# Substitutions in a minibinder against TsaE

The target was the bacterial tRNA threonylcarbamoyladenosine biosynthesis protein TsaE.

Target sequence: MQKYISRSEDETKAIAAKLAEVSQSNIFALTGNLGTGKTIFAQGFARGLGIKDKIISPTFVLIRQHSIPDTSKVFYHIDLYRPENFNHLGLGEILSDKNSVVLIEWAEKIENILPKHTIKINITKESSYSRLISISKGPTI

Starting binder sequence: MEYVETETIKVGDIVVKVLFTKDKKIAKFEFVLDGKVEVATIGYVESKEEALELVKEFIEELLQ

Computed backbone of the complex, before any changes:
Amino acid sequence: MQKYISRSEDETKAIAAKLAEVSQSNIFALTGNLGTGKTIFAQGFARGLGIKDKIISPTFVLIRQHSIPDTSKVFYHIDLYRPENFNHLGLGEILSDKNSVVLIEWAEKIENILPKHTIKINITKESSYSRLISISKGPTI
Amino acid sequence: MEYVETETIKVGDIVVKVLFTKDKKIAKFEFVLDGKVEVATIGYVESKEEALELVKEFIEELLQ
């Protein structure tokens, strides 16, 4: 497990971008309470993939797809805050697609279908302006 | 996932194609912004009308 202290939104974005640039995994499970900066993390992560699209995450949007520049890969940004039933969302197909990079907010809701190679990211509030970002491998959250 | 119905709406200058599942609980929507196709999925809506309002709200936020 790797642990990082982030003292600003820019630092959270930088940690996320580095992870997106260097990781050999394609599935990323993001956990943390409301207001801990998961969407800020997602913005940095997408930037690390070279994506210039505006990243917003209203809770009613469950899945966004972005083309990853200079590749044939797709970035899936998934937010499971609202749903209580996942059967009709195509998550199994997305998680099995080797031509994709997947970042899932509220991923604890689907722990039972996460692949073993999933990278787990937990964000907790350490103070009003700092966050603890913990990164580890495995499906257990 | 099978999409069986299509609607087209306009939000400002953006034309949005919205596809619905048979039970109307899941909608996928597609639009072009800055020459690039955008795709998103919304779910757990109670009606087609609710889904279309949420699509409009998302596009308006994206354009801010």

All structures and binding effects described here were inferred by computation, not observed in experiments.

## 1. T41F/L54I

T41F/L54I yielded a binder predicted to grip the target less firmly than the starting sequence, which remained the incumbent. On the binder's fourth strand, F41 kept threonine's backbone hydrogen bonds to target L62 and I63, and in the helix I54 still met target F60. Nearby, binder F29 gained target V61, but I42, E57 and F58 lost target V61, F60 and P58, respectively. That loosening may explain the loss, though neither substitution could be singled out.

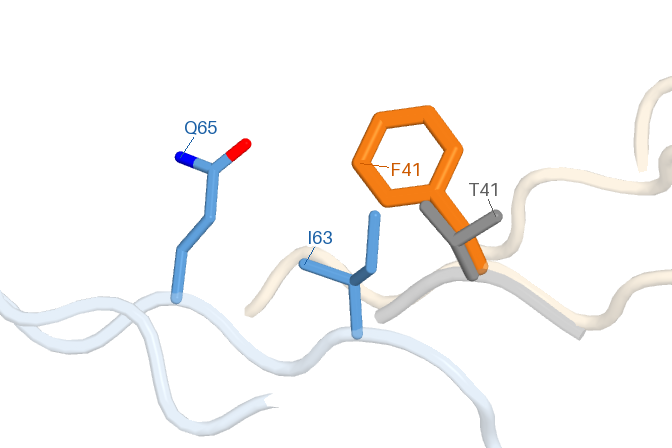
T41F beside target I63 and Q65, with the old side chain gray, the new one orange and target residues blue. Here and below, any dashes link polar atoms that lie close in one sampled model; the text follows the consensus of the predictions, so the two can differ.

## 2. T41I

Once T41I was made, the binder was expected to hold about as tightly as the incumbent. Isoleucine preserved the backbone pairing and the packing against target I63, while binder E57 slipped off target F60. Position 41 seemed to contribute mainly through its backbone, and threonine stayed.

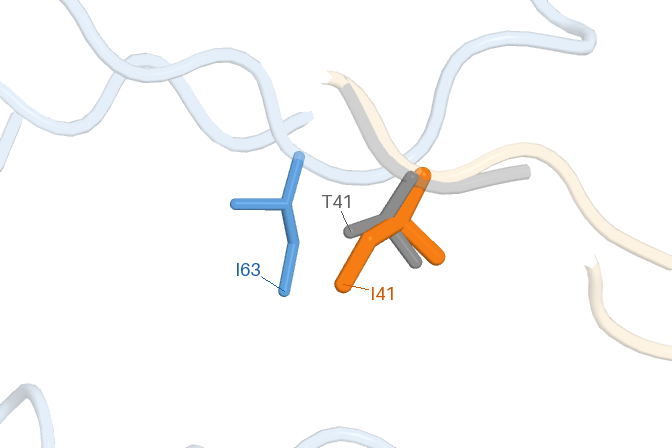
T41I next to target I63.

## 3. E38D/T41Y

E38D/T41Y left the modelled interaction essentially undisturbed. Like glutamate, aspartate at binder position 38 formed a salt bridge with target R64 while sitting near the similarly charged target D53. Y41 reproduced threonine's contacts, suggesting that there was room for a ring. The pair was not adopted.

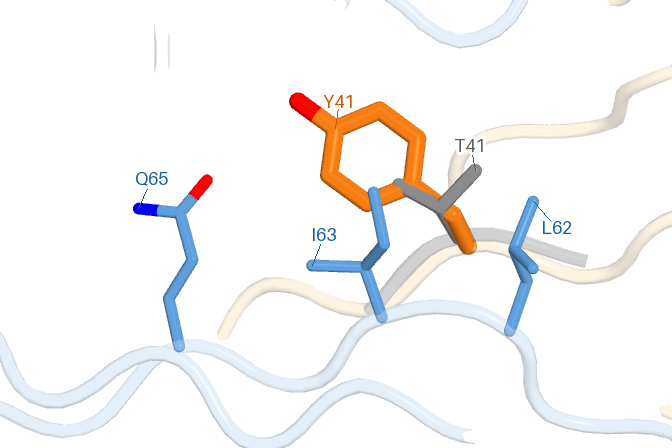
T41Y with target L62, I63 and Q65.

## 4. E61L

For E61L, predicted affinity went up. This helix position kept its backbone hydrogen bond to target K54, but its side chain moved from target I56 to P58. Leucine plausibly suited the nonpolar proline ring, and it removed a charge from the edge of a hydrophobic patch. This design became the incumbent.

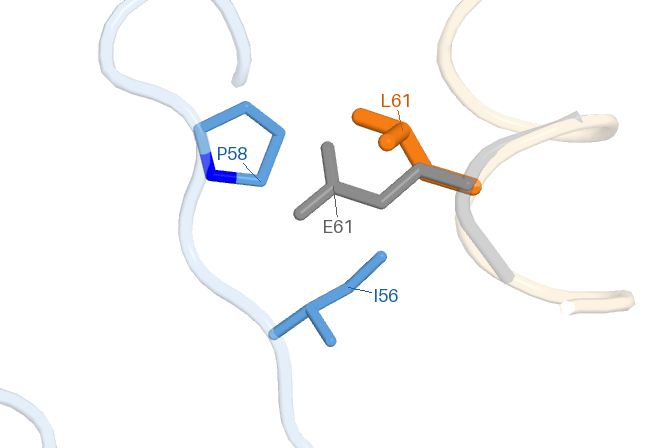
E61L with target I56 and P58.

## 5. G43P

With G43P, computed affinity stayed about where it was. Glycine in this binder loop had only grazed the target, whereas proline lay against target V61, I63 and L89. Binder F29, A40 and Y44 also gained contacts, but M1 left target H88 and L89, and T41 lost its backbone bond to target L62. Gains and losses apparently cancelled, and glycine was retained.

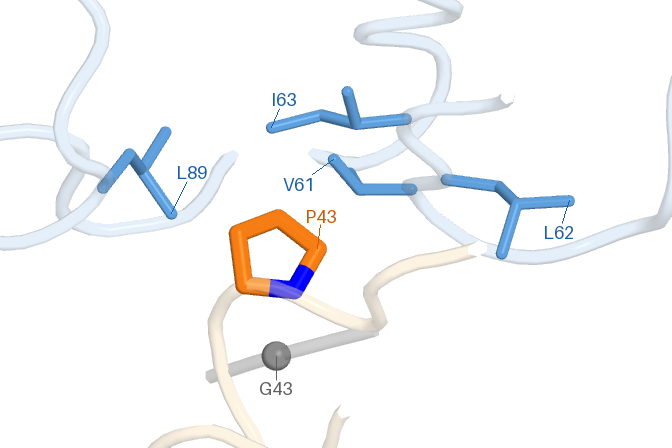
G43P with target V61, L62, I63 and L89, the old binder superimposed on the new pose.

## 6. M1L/E38F

In terms of predicted binding, M1L/E38F was a step backward from the incumbent and was dropped. Binder L1 covered target H88 and L89 as methionine had. F38 rested against target D53 but gave up the salt bridge to target R64. A nonpolar ring among charged residues was the likelier liability, although it was not tested alone.

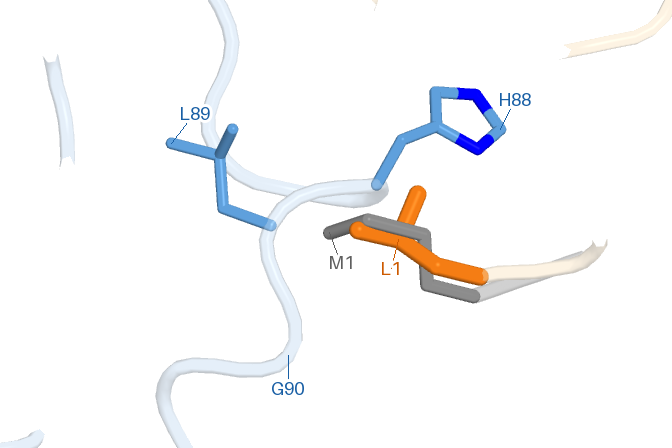
M1L near target H88, L89 and G90.

## 7. L61F

L61F gave a binder expected to grip far less firmly than the incumbent. The backbone bond to target K54 survived, but the ring settled on target I56 instead of P58, and binder E57 lost target F60. Hydrophobicity alone seemed insufficient here, with leucine's shape probably fitting better. Leucine stayed.

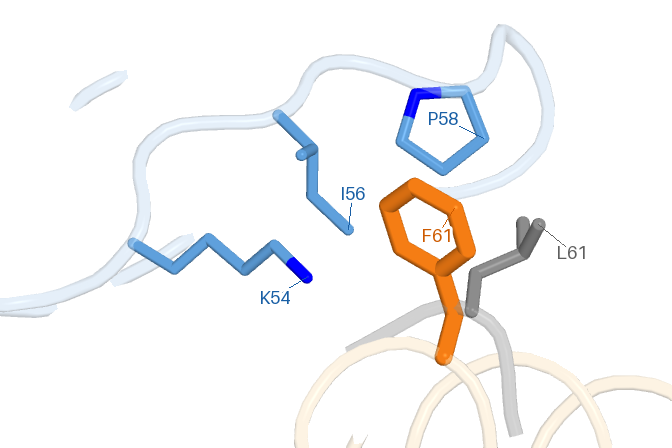
L61F beside target K54, I56 and P58.

## 8. T41L/L62W

Once T41L/L62W was introduced, the predicted hold became much looser, and the incumbent stood. L41 made the same contacts as threonine. In the binder's helix, W62 kept target K54 and I56 and also reached target R64, but the terminal binder Q64 lost its backbone hydrogen bond to K54. The indole may have crowded the helix end, though the pairing left the blame uncertain.

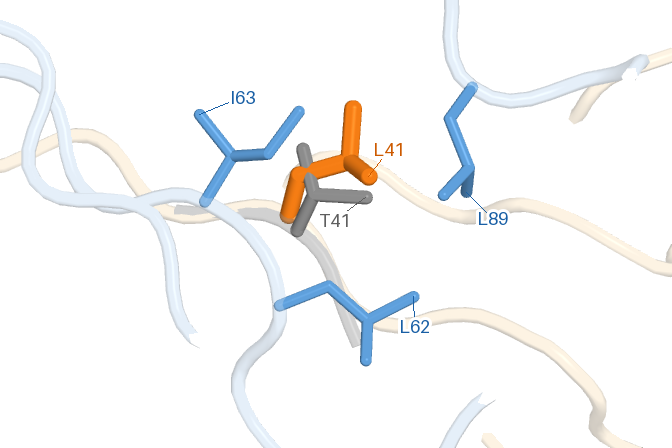
T41L with target L62, I63 and L89.

## 9. E38T/F58V

E38T/F58V severely undermined the modelled interaction and was discarded. From the helix, binder F58 had spanned target I56, P58, F60, V61 and R64; valine reached only F60 and V61. T38 lost the salt bridge and found no lasting partner. Both losses probably mattered, and a new contact between binder L61 and target I56 did not compensate.

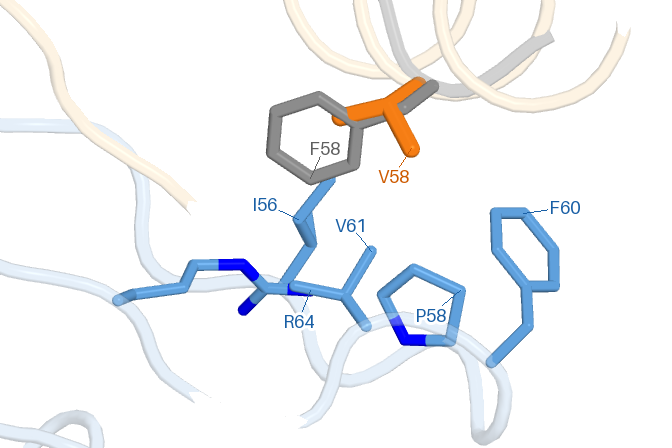
F58V among target I56, P58, F60, V61 and R64.

## 10. I42T/L54I

For I42T/L54I, predicted affinity went sharply down, leaving the incumbent in place. Binder I42 had nestled against target F60 and V61, which the smaller, polar threonine scarcely reached. I54 still touched F60. Binder I26 and F29 gained contacts, but M1 lost target H88 and Y44 lost target P83 and N85. The drop exceeded that of design 1, which also carried L54I, hinting that strand position 42 needed a nonpolar side chain.

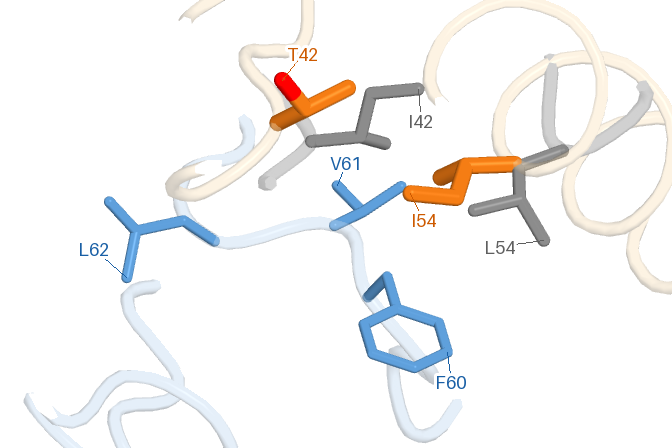
I42T/L54I with target F60, V61 and L62.

## 11. T41M/L54I

With T41M/L54I, computed affinity fell, and the pair was set aside. Methionine kept the strand pairing and extended to target L89, while I54 remained on target F60. However, binder E57 and F58 both lost F60, and binder L61 lost target P58. Every design containing L54I had fared worse, so a β-branched residue may have sat poorly in this helix, though it was never tested alone.

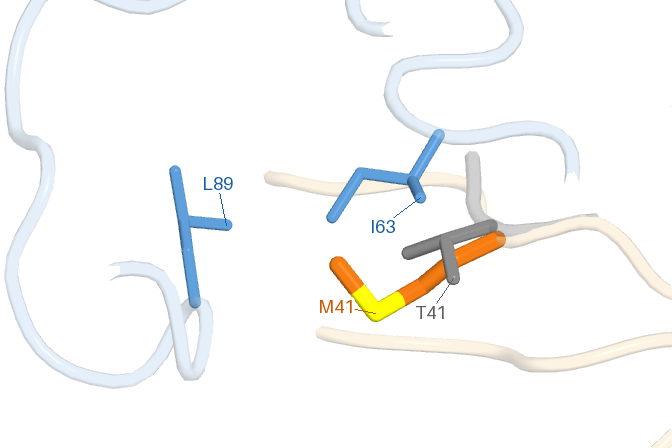
T41M beside target I63 and L89.

## 12. A40L/F58Q

For predicted binding, A40L/F58Q was a large step backward and was not kept. The complex could not be modelled reliably, so the new contacts were unknown. Glutamine removed the ring that had covered the target's hydrophobic patch, and leucine may have been too large for strand position 40, where alanine had just brushed target V61, I63 and R64. Both explanations remained conjecture.

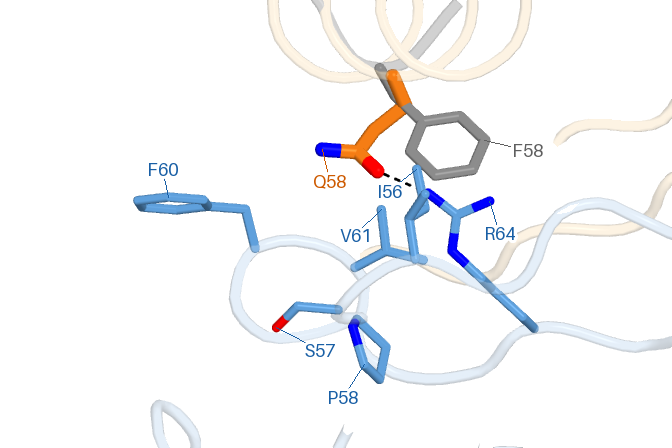
F58Q with target I56, S57, P58, F60, V61 and R64.

## 13. I26W/L54Y

I26W/L54Y produced a binder predicted to hold less firmly than the incumbent, which was retained. In a binder loop, W26 lay against target L62, H88 and L89, which isoleucine had only skimmed. Y54 stayed on target F60 and binder L61 gained target I56, but I42 lost target V61. The added bulk may have disturbed the central packing.

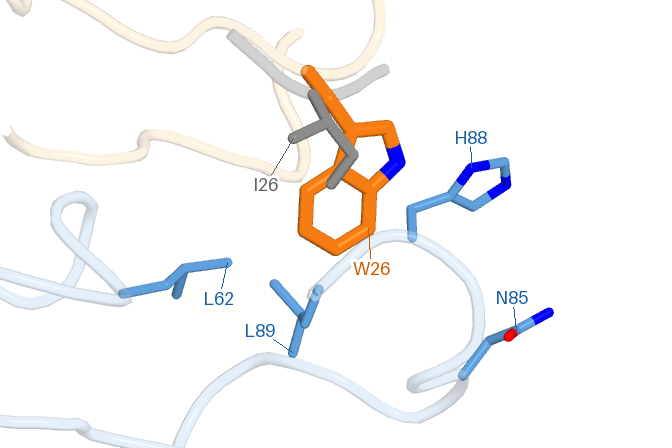
I26W near target L62, N85, H88 and L89.

## 14. E38Q/V39I

Once E38Q/V39I was made, the binder was expected to grip more tightly than the incumbent. Q38 replaced the salt bridge to target R64 with a hydrogen bond and removed the negative charge beside target D53. I39 kept valine's backbone pairing and packing with target Q65. Relief of repulsion was an attractive explanation, but isoleucine could also have contributed. Both joined E61L in the new incumbent.

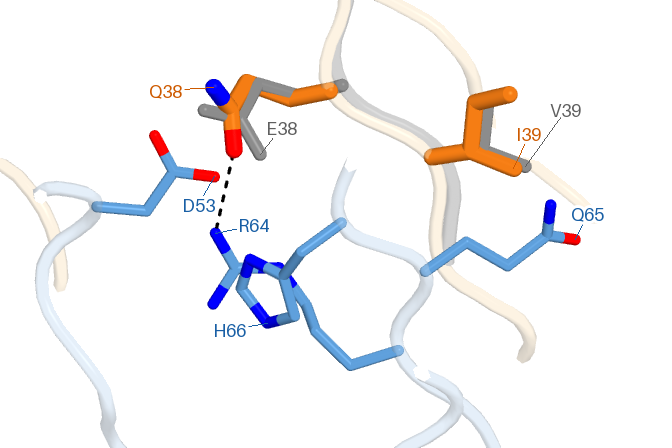
E38Q/V39I with target D53, R64, Q65 and H66.

## 15. K36R/Y44P

K36R/Y44P reinforced the modelled interaction, and both substitutions were carried forward. On the binder strand, R36 kept the salt bridge to target D53 and added packing against target K52. In the following loop, P44 kept target P83 and gained R82, giving up tyrosine's contacts with target L62, N85 and N87. Arginine's reach or a stiffer loop might have accounted for the gain.

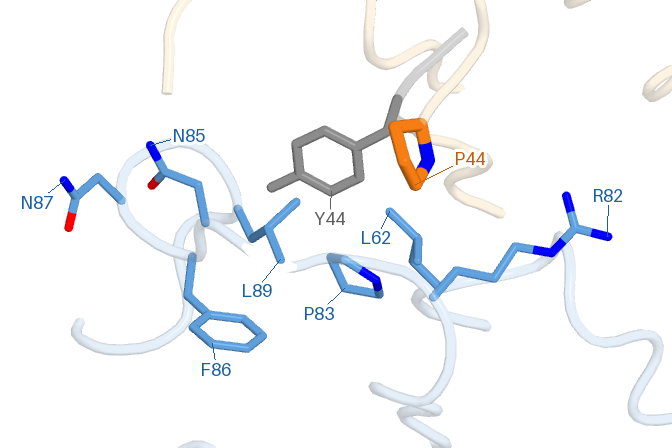
Y44P among target L62, R82, P83, N85, F86, N87 and L89.

## 16. D13G/L54W

For D13G/L54W, predicted affinity went down, and the incumbent was unchanged. Binder loop position 13 had no persistent target contact before or after. W54 kept target F60 and reached target R82, but binder L61 shifted from target P58 to I56, and Q38 traded a hydrogen bond to target D53 for simple packing. Those shifts, or a more flexible loop, could have been responsible.

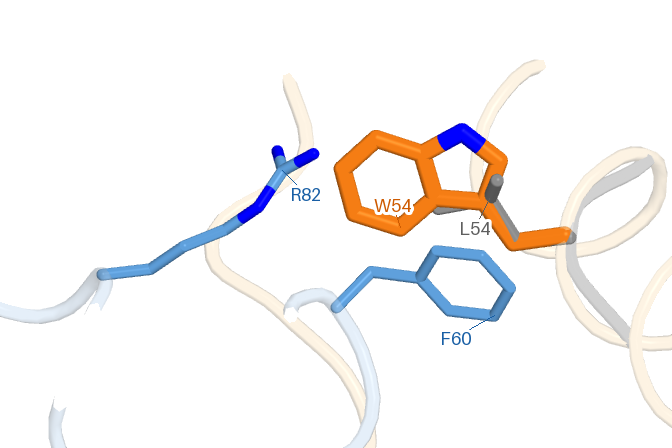
L54W beside target F60 and R82.

## 17. T41I/L54W

With T41I/L54W, computed affinity remained about level, and the pair was not adopted. I41 preserved threonine's contacts, and W54 again added target R82 to F60. Since T41I alone had been neutral, tryptophan appeared tolerable but unhelpful. That cast some suspicion on D13G in the previous design, although no direct contact explained such an effect.

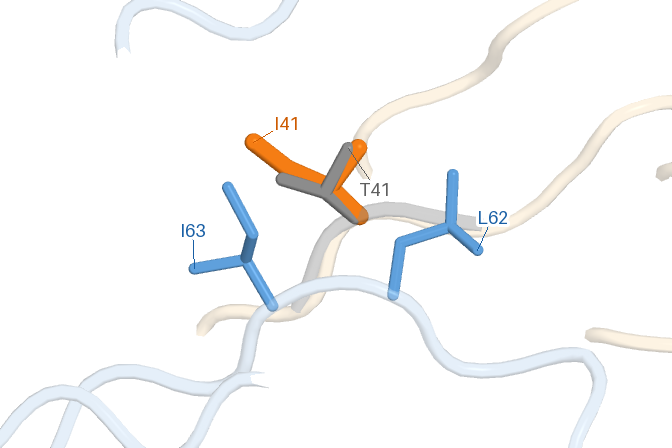
T41I with target L62 and I63.

## The best design and what TsaE wants from a binder

Design 15, carrying K36R/E38Q/V39I/Y44P/E61L, was the best overall. It was predicted to bind far better than the start, and its interface was modelled with confidence.

Final binder sequence: MEYVETETIKVGDIVVKVLFTKDKKIAKFEFVLDGRVQIATIGPVESKEEALELVKEFIELLLQ

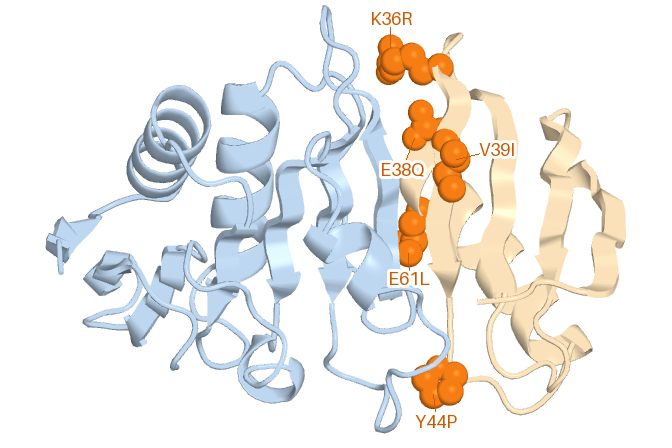
The final complex, with the target pale blue, the binder pale orange and side chains that differ from the start as orange spheres.

The predictions favored a binder strand paired through the backbones of positions 39 and 41 with target Q65, I63 and L62, extended by a bond from G43 to target F60. Larger side chains at 41 brought no evident benefit. Alongside the strand, the target's hydrophobic patch of I56, P58, F60 and V61 was best covered by binder F58, I42 and leucines at 54, 61 and 62. Leucine at 61 was the only gain traced to a single substitution.

At the rim, the models favored a neutral hydrogen-bonding residue at 38 between target D53 and R64, a positive charge at 36, and proline at 44 against target R82 and P83, although these preferences came from paired substitutions. They argued against phenylalanine at 61 and, less directly, against small or polar residues at 42 and 58, isoleucine at 54, and large rings at 38 and 62. Touching more of the target did not reliably improve predicted binding, particularly when existing contacts were displaced.